# Side-chain chemistry of a minibinder against an isochorismatase-like protein

The site addressed here, on an isochorismatase-like domain-containing protein from Dikarya, mixes acidic side chains with aromatic rings and exposed backbone. A binder must cover the nonpolar surfaces while compensating the charged and polar groups for any water it displaces. All structures and outcomes described below are predictions, and none draws on binding measurements.

Target sequence: MKTALLVIDMQQYFSDMAEKATPNIKTLQKHFSDQAKPIIYTQHGHPEEDFKRPYKNQLVRKWGVDGSIHRGSPDWELIPWVKQSVGDAPVVAKNTYDAFVNTNLAQLLERDQVDRVVVCGVMTDCCCETTARSAFNLGWETWLVSDACYSVDEEQHQRSLHDFAFGYGPLWTTDQVIDALKKEDKL

Starting binder sequence: GPTPEEVEAHNDKVFAGQHTTKEMEREVDAKIKESSEAGDPELAARYEEIRRALRALLFALMKLLF

The predicted pose of the binder on its target:
């Protein structure tokens, strides 16, 4: 079973909340890179057209111009260690919570014959949850990594995890993901 | 619960707060740069602390939006 890592929105806008998840995301990134498994990064940001009135993008309407990430701004940049780790891996630009909407993510996964996605990053209850639910609905086996995601606070993080665990699939720790992949790869 | 007009008025106040917070972030970022270029890492670190608080405020304000 071919497994890809999705690293969701590890950008400067989220740098403080990302600190909680960073050690485990580094561990996942290193394992996937060392094993030559696909890694795909997402990068959330709004082009100028999203900020022209009337706002058609629901996130701009919801969060406002100043609460949204502007493409090309300092907030939009990948966190430095992430930027250094990307190499030749795809970086999927998106302007919704869902990394599949109006992007080439599904094509990238299909082209690489990916059967399973492992989701980590920020925010647990927004882009991570939406993308994970979308991957599930599109037919990929989907592993959400509970200790490699974070949000605004622990409450928002845990609420998202509980909803995903009920309706979609088991929660995975970073160590459980790596152990499962190592066992699977030995067969 | 609130009317659509009350929701809009509430959210407009929150958006104004976000705007002010983002302006303050830009001012603090300039102070961080200035302090760093002047070779004053302790002053730069104090501004970095304020910068973290401003981003936390931005997210706290976002929690108030309908």
């Amino acid at each position: 079973m071919k497994t890809a890592l999705l690293v969701i929105d590890m950008q400067q806008y989220f740098s403080d909340m990302a600190e909680k998840a960073t050690p485990n995301i580094k561990t996942l990134q290193k394992h996937f890179s060392d094993q030559a498994k696909p890694i795909i990064y997402t990068q959330h940001g709004h082009p100028e057209e999203d900020f022209k009135r009337p706002y058609k993008n629901q996130l701009v309407r919801k969060w406002g111009v100043d609460g949204s990430i502007h493409r090309g701004s300092p907030d939009w940049e990948l966190i430095p260690w992430v930027k250094q780790s990307v190499g030749d891996a795809p970086v999927v630009a998106k302007n919704t919570y869902d990394a599949f909407v109006n992007t080439n993510l599904a094509q990238l996964l299909e082209r690489d014959q990916v059967d399973r996605v492992v989701v980590c990053g920020v925010m647990t209850d927004c882009c991570c949850e939406t993308t994970a639910r979308s991957a599930f609905n599109l037919g990929w086996e989907t592993w959400l990594v509970s200790d490699a995601c974070y949000s605004v606070d622990e409450e928002q993080h845990q609420r998202s995890l509980h909803d995903f665990a009920f309706g979609y699939g088991p929660l995975w720790t970073t160590d459980q993901v790596i152990d499962a992949l190592k066992k699977e790869d030995k067969l | 619960g609130p009317t659509p007009e009350e929701v809009e008025a509430h959210n407009d106040k929150v958006f104004a707060g976000q705007h002010t917070t983002k302006e303050m972030e830009r001012e603090v970022d300039a102070k961080i740069k200035e302090s760093s270029e002047a070779g004053d890492p302790e002053l730069a670190a104090r501004y970095e602390e304020i910068r973290r608080a401003l981003r936390a405020l931005l997210f706290a304000l976002m929690k108030l939006l309908f």

The 66-residue binder presents two helices. On the first, F15, Q18 and H19 meet the target's W63–D66 segment, and K22 pairs with target D75. On the second, R52, R55 and K63 form salt bridges, while F59 and M62 cover nonpolar surface. Each variant is compared with the reference, meaning the best design so far. Target residues are always identified as such, and all others belong to the binder.

## 1. R52→K and M62→W

Together, R52→K and M62→W are expected to reduce affinity greatly. In the reference, R52 forms salt bridges with target D16 and E19, and M62 rests against target W63. The variant has no reliable modelled placement. Lysine keeps the charge with less reach, and tryptophan adds bulk, so either could be responsible.

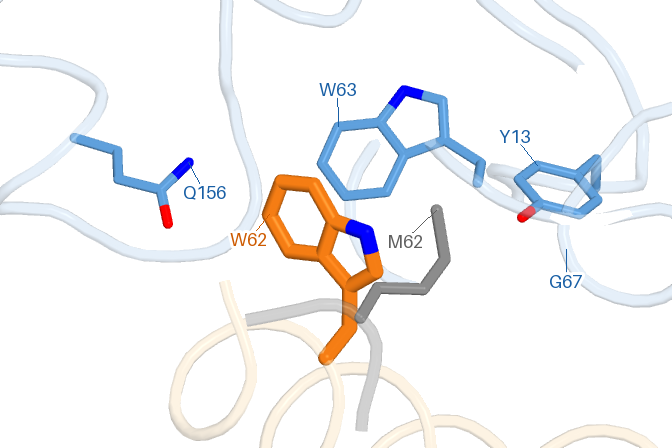
M62→W overlaid on the reference pose near target Y13, W63, G67 and Q156, with the old side chain gray, the new one orange and target residues blue. Dashes in these pictures mark polar contacts in a single prediction; some don't hold up in repeat predictions, and the text doesn't count them.

## 2. Q18→E and R52→F

With Q18→E and R52→F, predicted affinity decreases sharply. Q18 originally hydrogen-bonds to the backbone of target W63, and R52 pairs with target D16 and E19. The new contacts are uncertain, but adding a negative charge while removing a positive one plausibly suits this acidic site poorly.

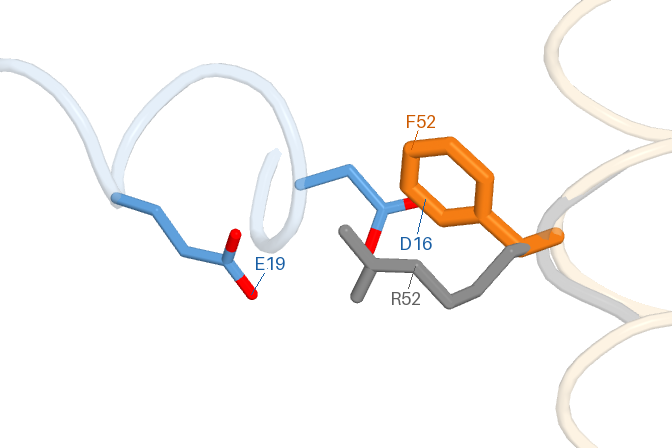
R52→F overlaid on the reference pose beside target D16 and E19.

## 3. F15→Y, Q18→N and L58→R

The swaps F15→Y, Q18→N and L58→R lower predicted affinity. Where F15 rests on target G64, Y15 spreads across target K62–G64 and hydrogen-bonds to the backbone of target R61 and K62. R58 replaces a glancing contact with a bond to the backbone of target D66. The shorter N18, however, loses the bond to target W63. That loss, or the cost of burying polar groups, may outweigh the additions.

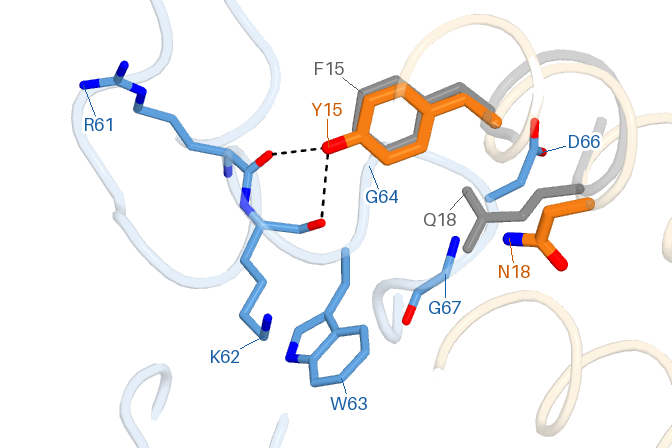
F15→Y and Q18→N with target R61–G64, D66 and G67.

## 4. F15→L, F59→M and L65→Y

Combining F15→L, F59→M and L65→Y brings a large decrease in predicted affinity. In the reference, F15 lies on target G64, F59 on target Y13, M17 and V152, and L65 on target W63. No dependable arrangement emerges for the variant. The replacements remain largely hydrophobic, which suggests that shape also matters.

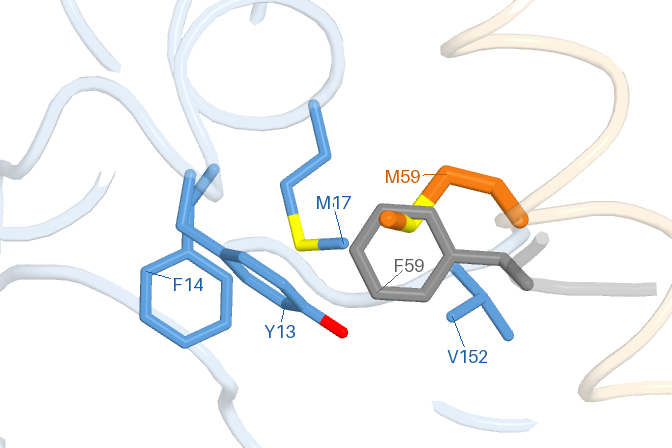
F59→M among target Y13, F14, M17 and V152.

## 5. R52→N, K63→N and L65→Y

A variant bearing R52→N, K63→N and L65→Y is expected to bind far more weakly. Its position on the target is unresolved. Neutral asparagines cannot reproduce the salt bridges from R52 to target D16 and E19, or from K63 to target D153. Tyrosine may also fit less well than leucine against target W63.

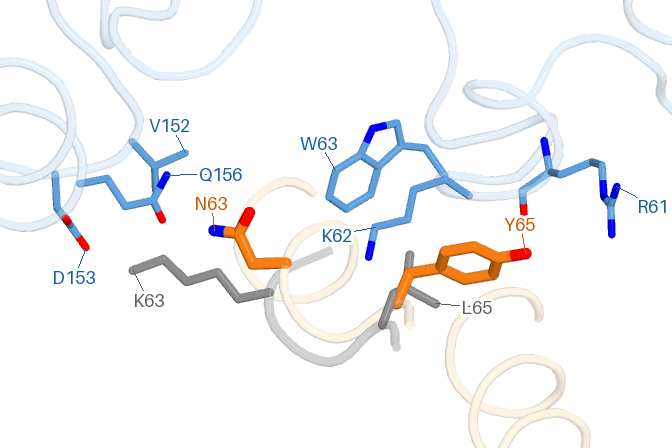
L65→Y and K63→N overlaid on the reference pose near target R61–W63, V152 and D153.

## 6. F15→W and Q18→Y

Introducing F15→W and Q18→Y reduces predicted affinity substantially. W15 contacts target W63 in place of target G64. Y18 exchanges the backbone hydrogen bond at target W63 for one at target D66, and lies against target D66 and G67. These contacts look reasonable and do not explain the loss.

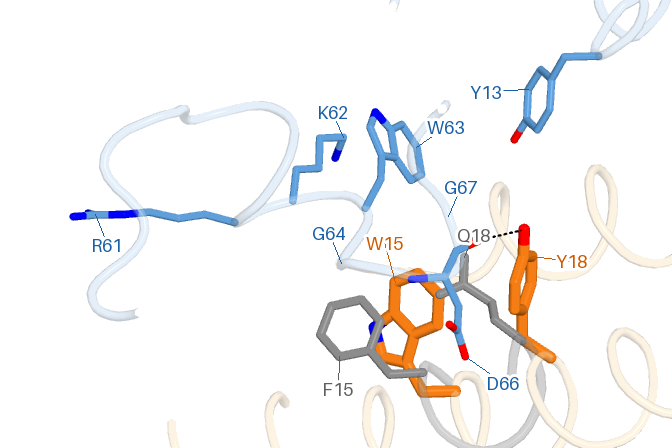
F15→W and Q18→Y with target W63, G64, D66 and G67.

## 7. R52→Q and F59→L

When R52→Q accompanies F59→L, predicted affinity falls steeply, and no convincing complex is obtained. Glutamine lacks the charge that R52 offers target D16 and E19. Leucine has less surface than F59 to lay over target Y13, M17 and V152. Both losses could contribute.

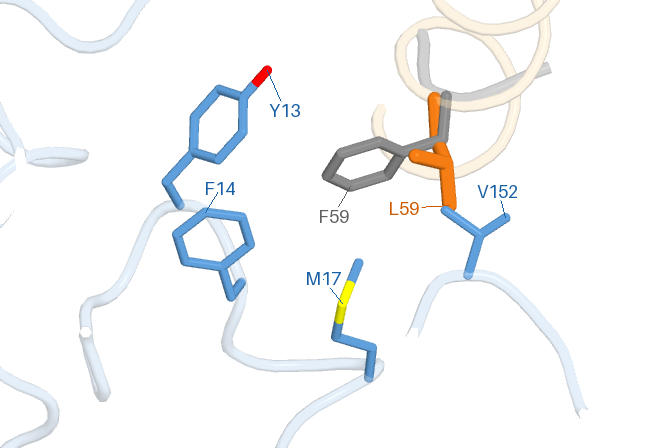
F59→L overlaid on the reference pose among target Y13, F14, M17 and V152.

## 8. K63→V, L65→F and F66→Y

At the binder's C-terminal end, K63→V, L65→F and F66→Y are expected to reduce affinity greatly. Beforehand, K63 pairs with target D153, L65 touches target W63, and the F66 backbone hydrogen-bonds to target K62. The replacements cannot be located reliably. The missing charge is one possible cause, and crowding by the new ring is another.

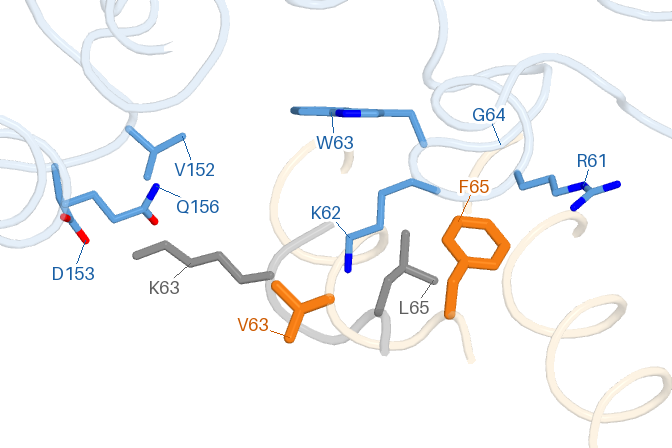
L65→F and K63→V near target K62, W63, V152 and D153.

## 9. R52→H and R55→S

After R52→H and R55→S, predicted affinity is much lower. The original arginines together engage target D16, E19 and D75, and R55 also hydrogen-bonds to the backbone of target Y13. The variant's geometry is uncertain, but short serine and mostly neutral histidine are unlikely to sustain that network.

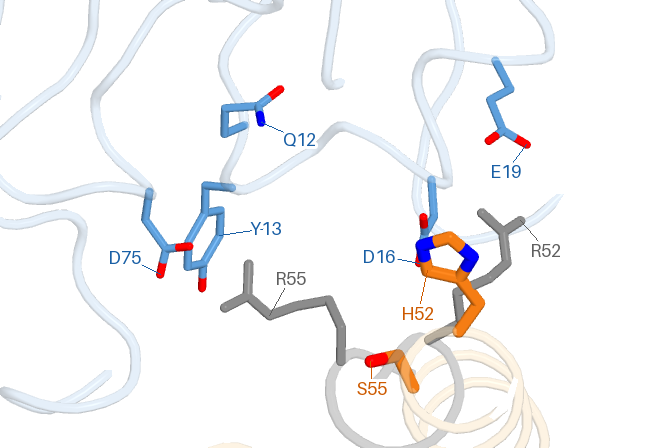
R52→H and R55→S overlaid on the reference pose with target Y13, D16, E19 and D75.

## 10. F15→Q, L58→Y and F59→L

The combination of F15→Q, L58→Y and F59→L sharply decreases predicted affinity and leaves the binding mode undefined. It removes the rings that cover target G64 and the patch around target Y13 and M17. A new ring at position 58, where leucine only grazes target Y13 and D66, apparently does not compensate.

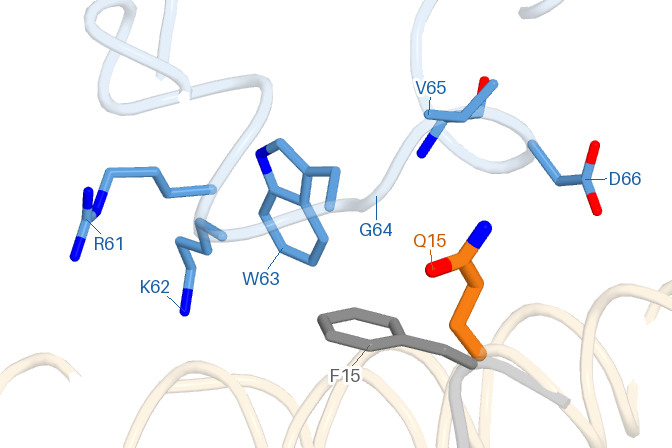
F15→Q beside the target's R61–D66 segment.

## 11. P2→S and K22→R

Together, P2→S and K22→R are expected to enhance affinity. R22 retains lysine's contact with target D66 and its salt bridge to target D75, and adds a hydrogen bond to the backbone of target D66. Arginine's broad guanidinium group can serve several acceptors at once. Position 2 has no persistent target contact before or after, so R22 is the likelier cause, although it is not tested alone. Both swaps enter the new reference.

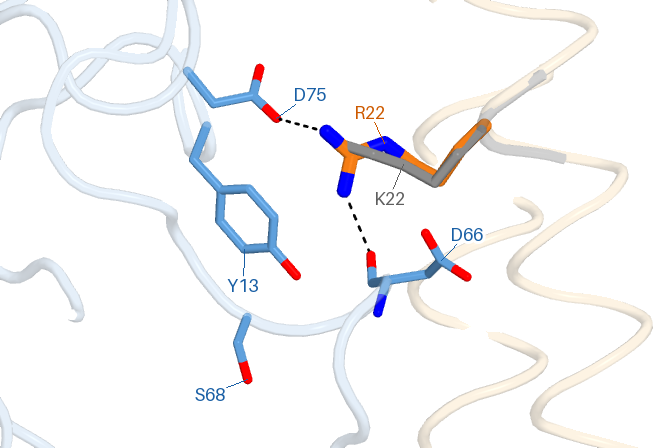
K22→R with target Y13, D66, S68 and D75.

## 12. R22→I, R55→V and L58→M

With R22→I, R55→V and L58→M, predicted affinity drops far below that of the updated reference. There, both arginines pair with target D75 and hydrogen-bond to target backbone, while L58 leans on target Y13. The variant lacks a trustworthy placement, perhaps because branched hydrocarbon side chains supply neither charge nor hydrogen bonds.

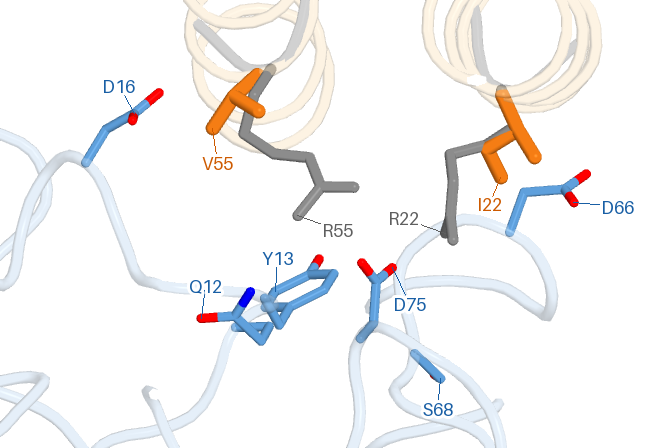
R22→I and R55→V overlaid on the reference pose near target Y13, D16, D66 and D75.

## 13. Q18→Y, F59→P and L65→V

The swaps Q18→Y, F59→P and L65→V produce a large loss of predicted affinity. The binder shifts, separating H19 from target D66 and bringing its own D12 near that acid. Y18 loses the bond to target W63, although V65 still touches that residue. P59 keeps contact with target V152 but gives up target Y13, F14 and M17. Proline may also distort the helix, and a new salt bridge from E8 to target R53 appears insufficient to offset these changes.

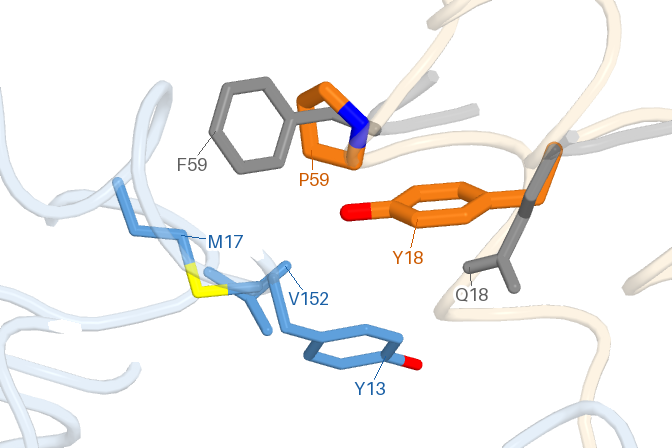
F59→P and Q18→Y near target Y13, M17 and V152, with the reference binder overlaid on the variant's pose.

## 14. R22→Q and R51→D

Pairing R22→Q with R51→D is expected to reduce affinity severely. In the reference, R22 engages target D66 and D75, and R51 just reaches the latter. The new contacts cannot be assigned, but the swaps remove a charged partner of target D75 and probably put a repelling carboxylate nearby.

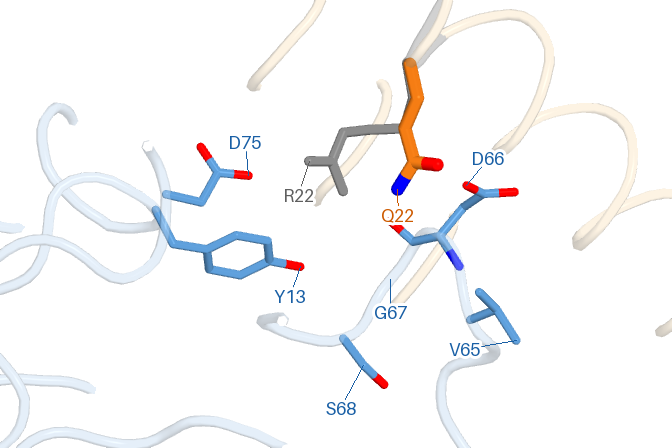
R22→Q overlaid on the reference pose with target Y13, D66, S68 and D75.

## 15. Q18→M, A38→E and L57→M

With Q18→M, A38→E and L57→M, predicted affinity increases. M18 gives up glutamine's hydrogen bond to target W63 and settles against target D66. Elsewhere, M62 gains contact with target G67, while F59 and K63 lose contact with target V152. Flexible methionine may fit this segment better, although positions 38 and 57, which make no lasting target contact, could act indirectly. All three swaps are carried into the reference.

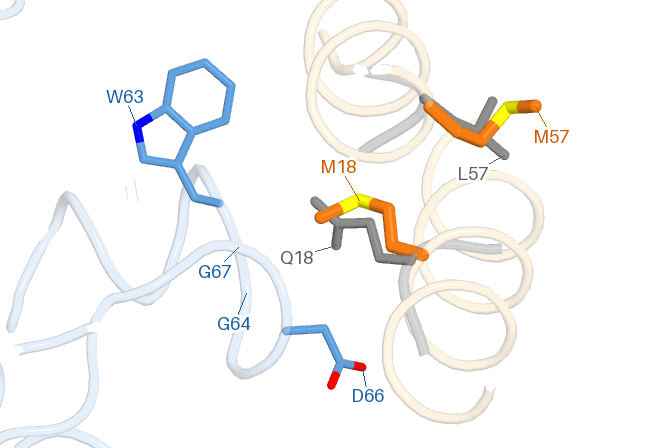
Q18→M and L57→M, shown with target W63, G64, D66 and G67.

## 16. F15→P and K63→E

A variant carrying F15→P and K63→E has much lower predicted affinity and no well-defined position. In the reference, F15 covers target W63 and G64, and K63 pairs with target D153. Proline removes the aromatic face and may kink the first helix, while glutamate could turn attraction into repulsion.

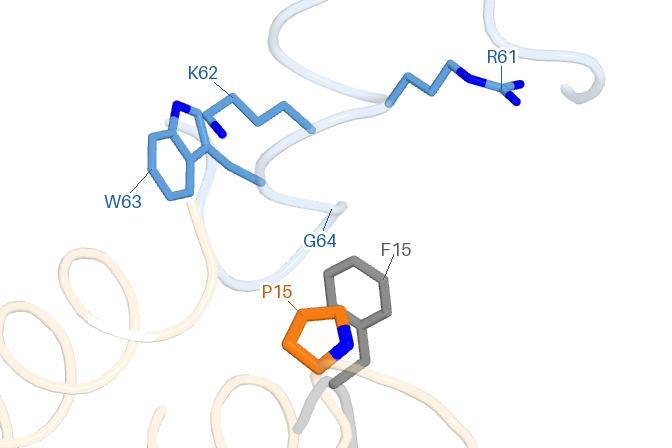
F15→P overlaid on the reference pose beside target R61–G64.

## 17. H19→K and L43→A

Introducing H19→K and L43→A leaves predicted affinity essentially unchanged, and the reference is retained. H19 rests against target D66 and hydrogen-bonds to it, whereas K19 only brushes it. Position 43 has no stable target contact in either form. The histidine contact may be dispensable, or the added positive charge may offset its loss.

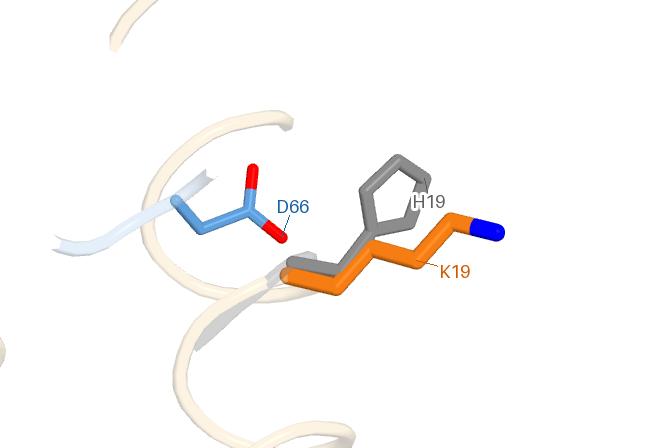
H19→K beside target D66.

## 18. M62→Y and K63→E

The swaps M62→Y and K63→E are expected to reduce affinity greatly. M62 originally fits against target W63 and G67, and K63 pairs with target D153. The variant's arrangement is uncertain. Both variants containing E63 fare poorly, which is consistent with charge repulsion, but a misfit of the rigid tyrosine cannot be excluded.

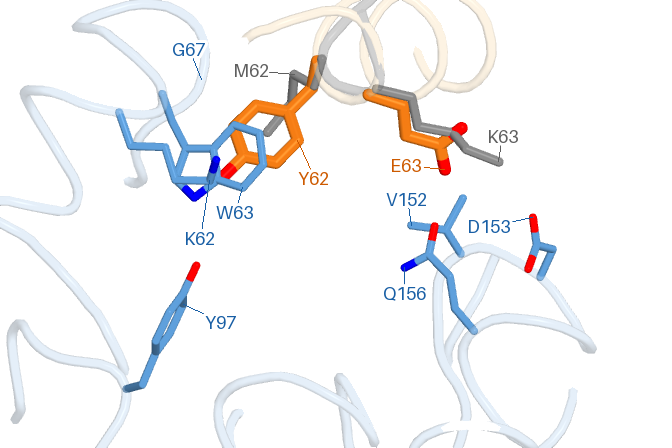
M62→Y and K63→E overlaid on the reference pose near target W63, G67, V152 and D153.

## The resulting design and the preferences of the site

The best design overall is variant 15, which carries P2→S, Q18→M, K22→R, A38→E and L57→M and has higher predicted affinity than the starting binder.

Final binder sequence: GSTPEEVEAHNDKVFAGMHTTREMEREVDAKIKESSEEGDPELAARYEEIRRALRAMLFALMKLLF

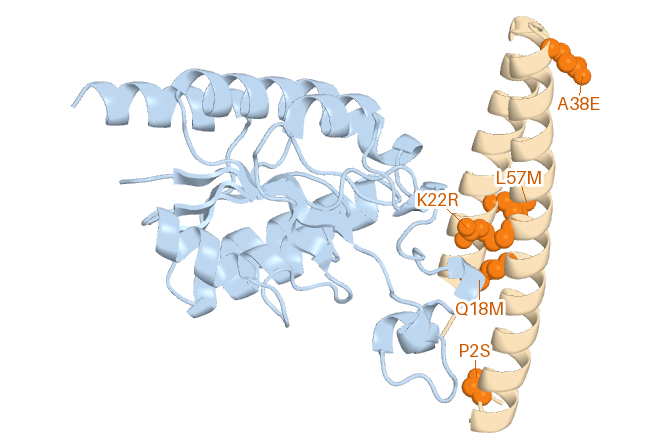
The whole final complex, with the target pale blue, the binder pale orange and side chains that differ from the start as orange spheres.

Because every variant combines swaps, preferences at single positions remain inferences. Above all, the predictions favor long, positively charged side chains facing the target's acids. R22, R51 and R55 surround target D75, R52 spans target D16 and E19, and K63 meets target D153. Arginine seems particularly apt at positions 22 and 55, where it also hydrogen-bonds to target backbone.

For the nonpolar contacts, the predictions favor keeping phenylalanine at position 15, over target W63 and G64, and at position 59, over target Y13 and M17. M62 and L65 supply aliphatic surface around target W63, and methionine appears to suit position 18 beside target D66. Position 19 accepts histidine or lysine.

The changes to avoid, on this evidence, are neutralizing or reversing the interface's positive charges, placing proline in its helices, and replacing its fitted side chains with bulkier rings. Additional hydrogen bonds alone do not ensure higher predicted affinity, which appears to depend on matching both charge and shape.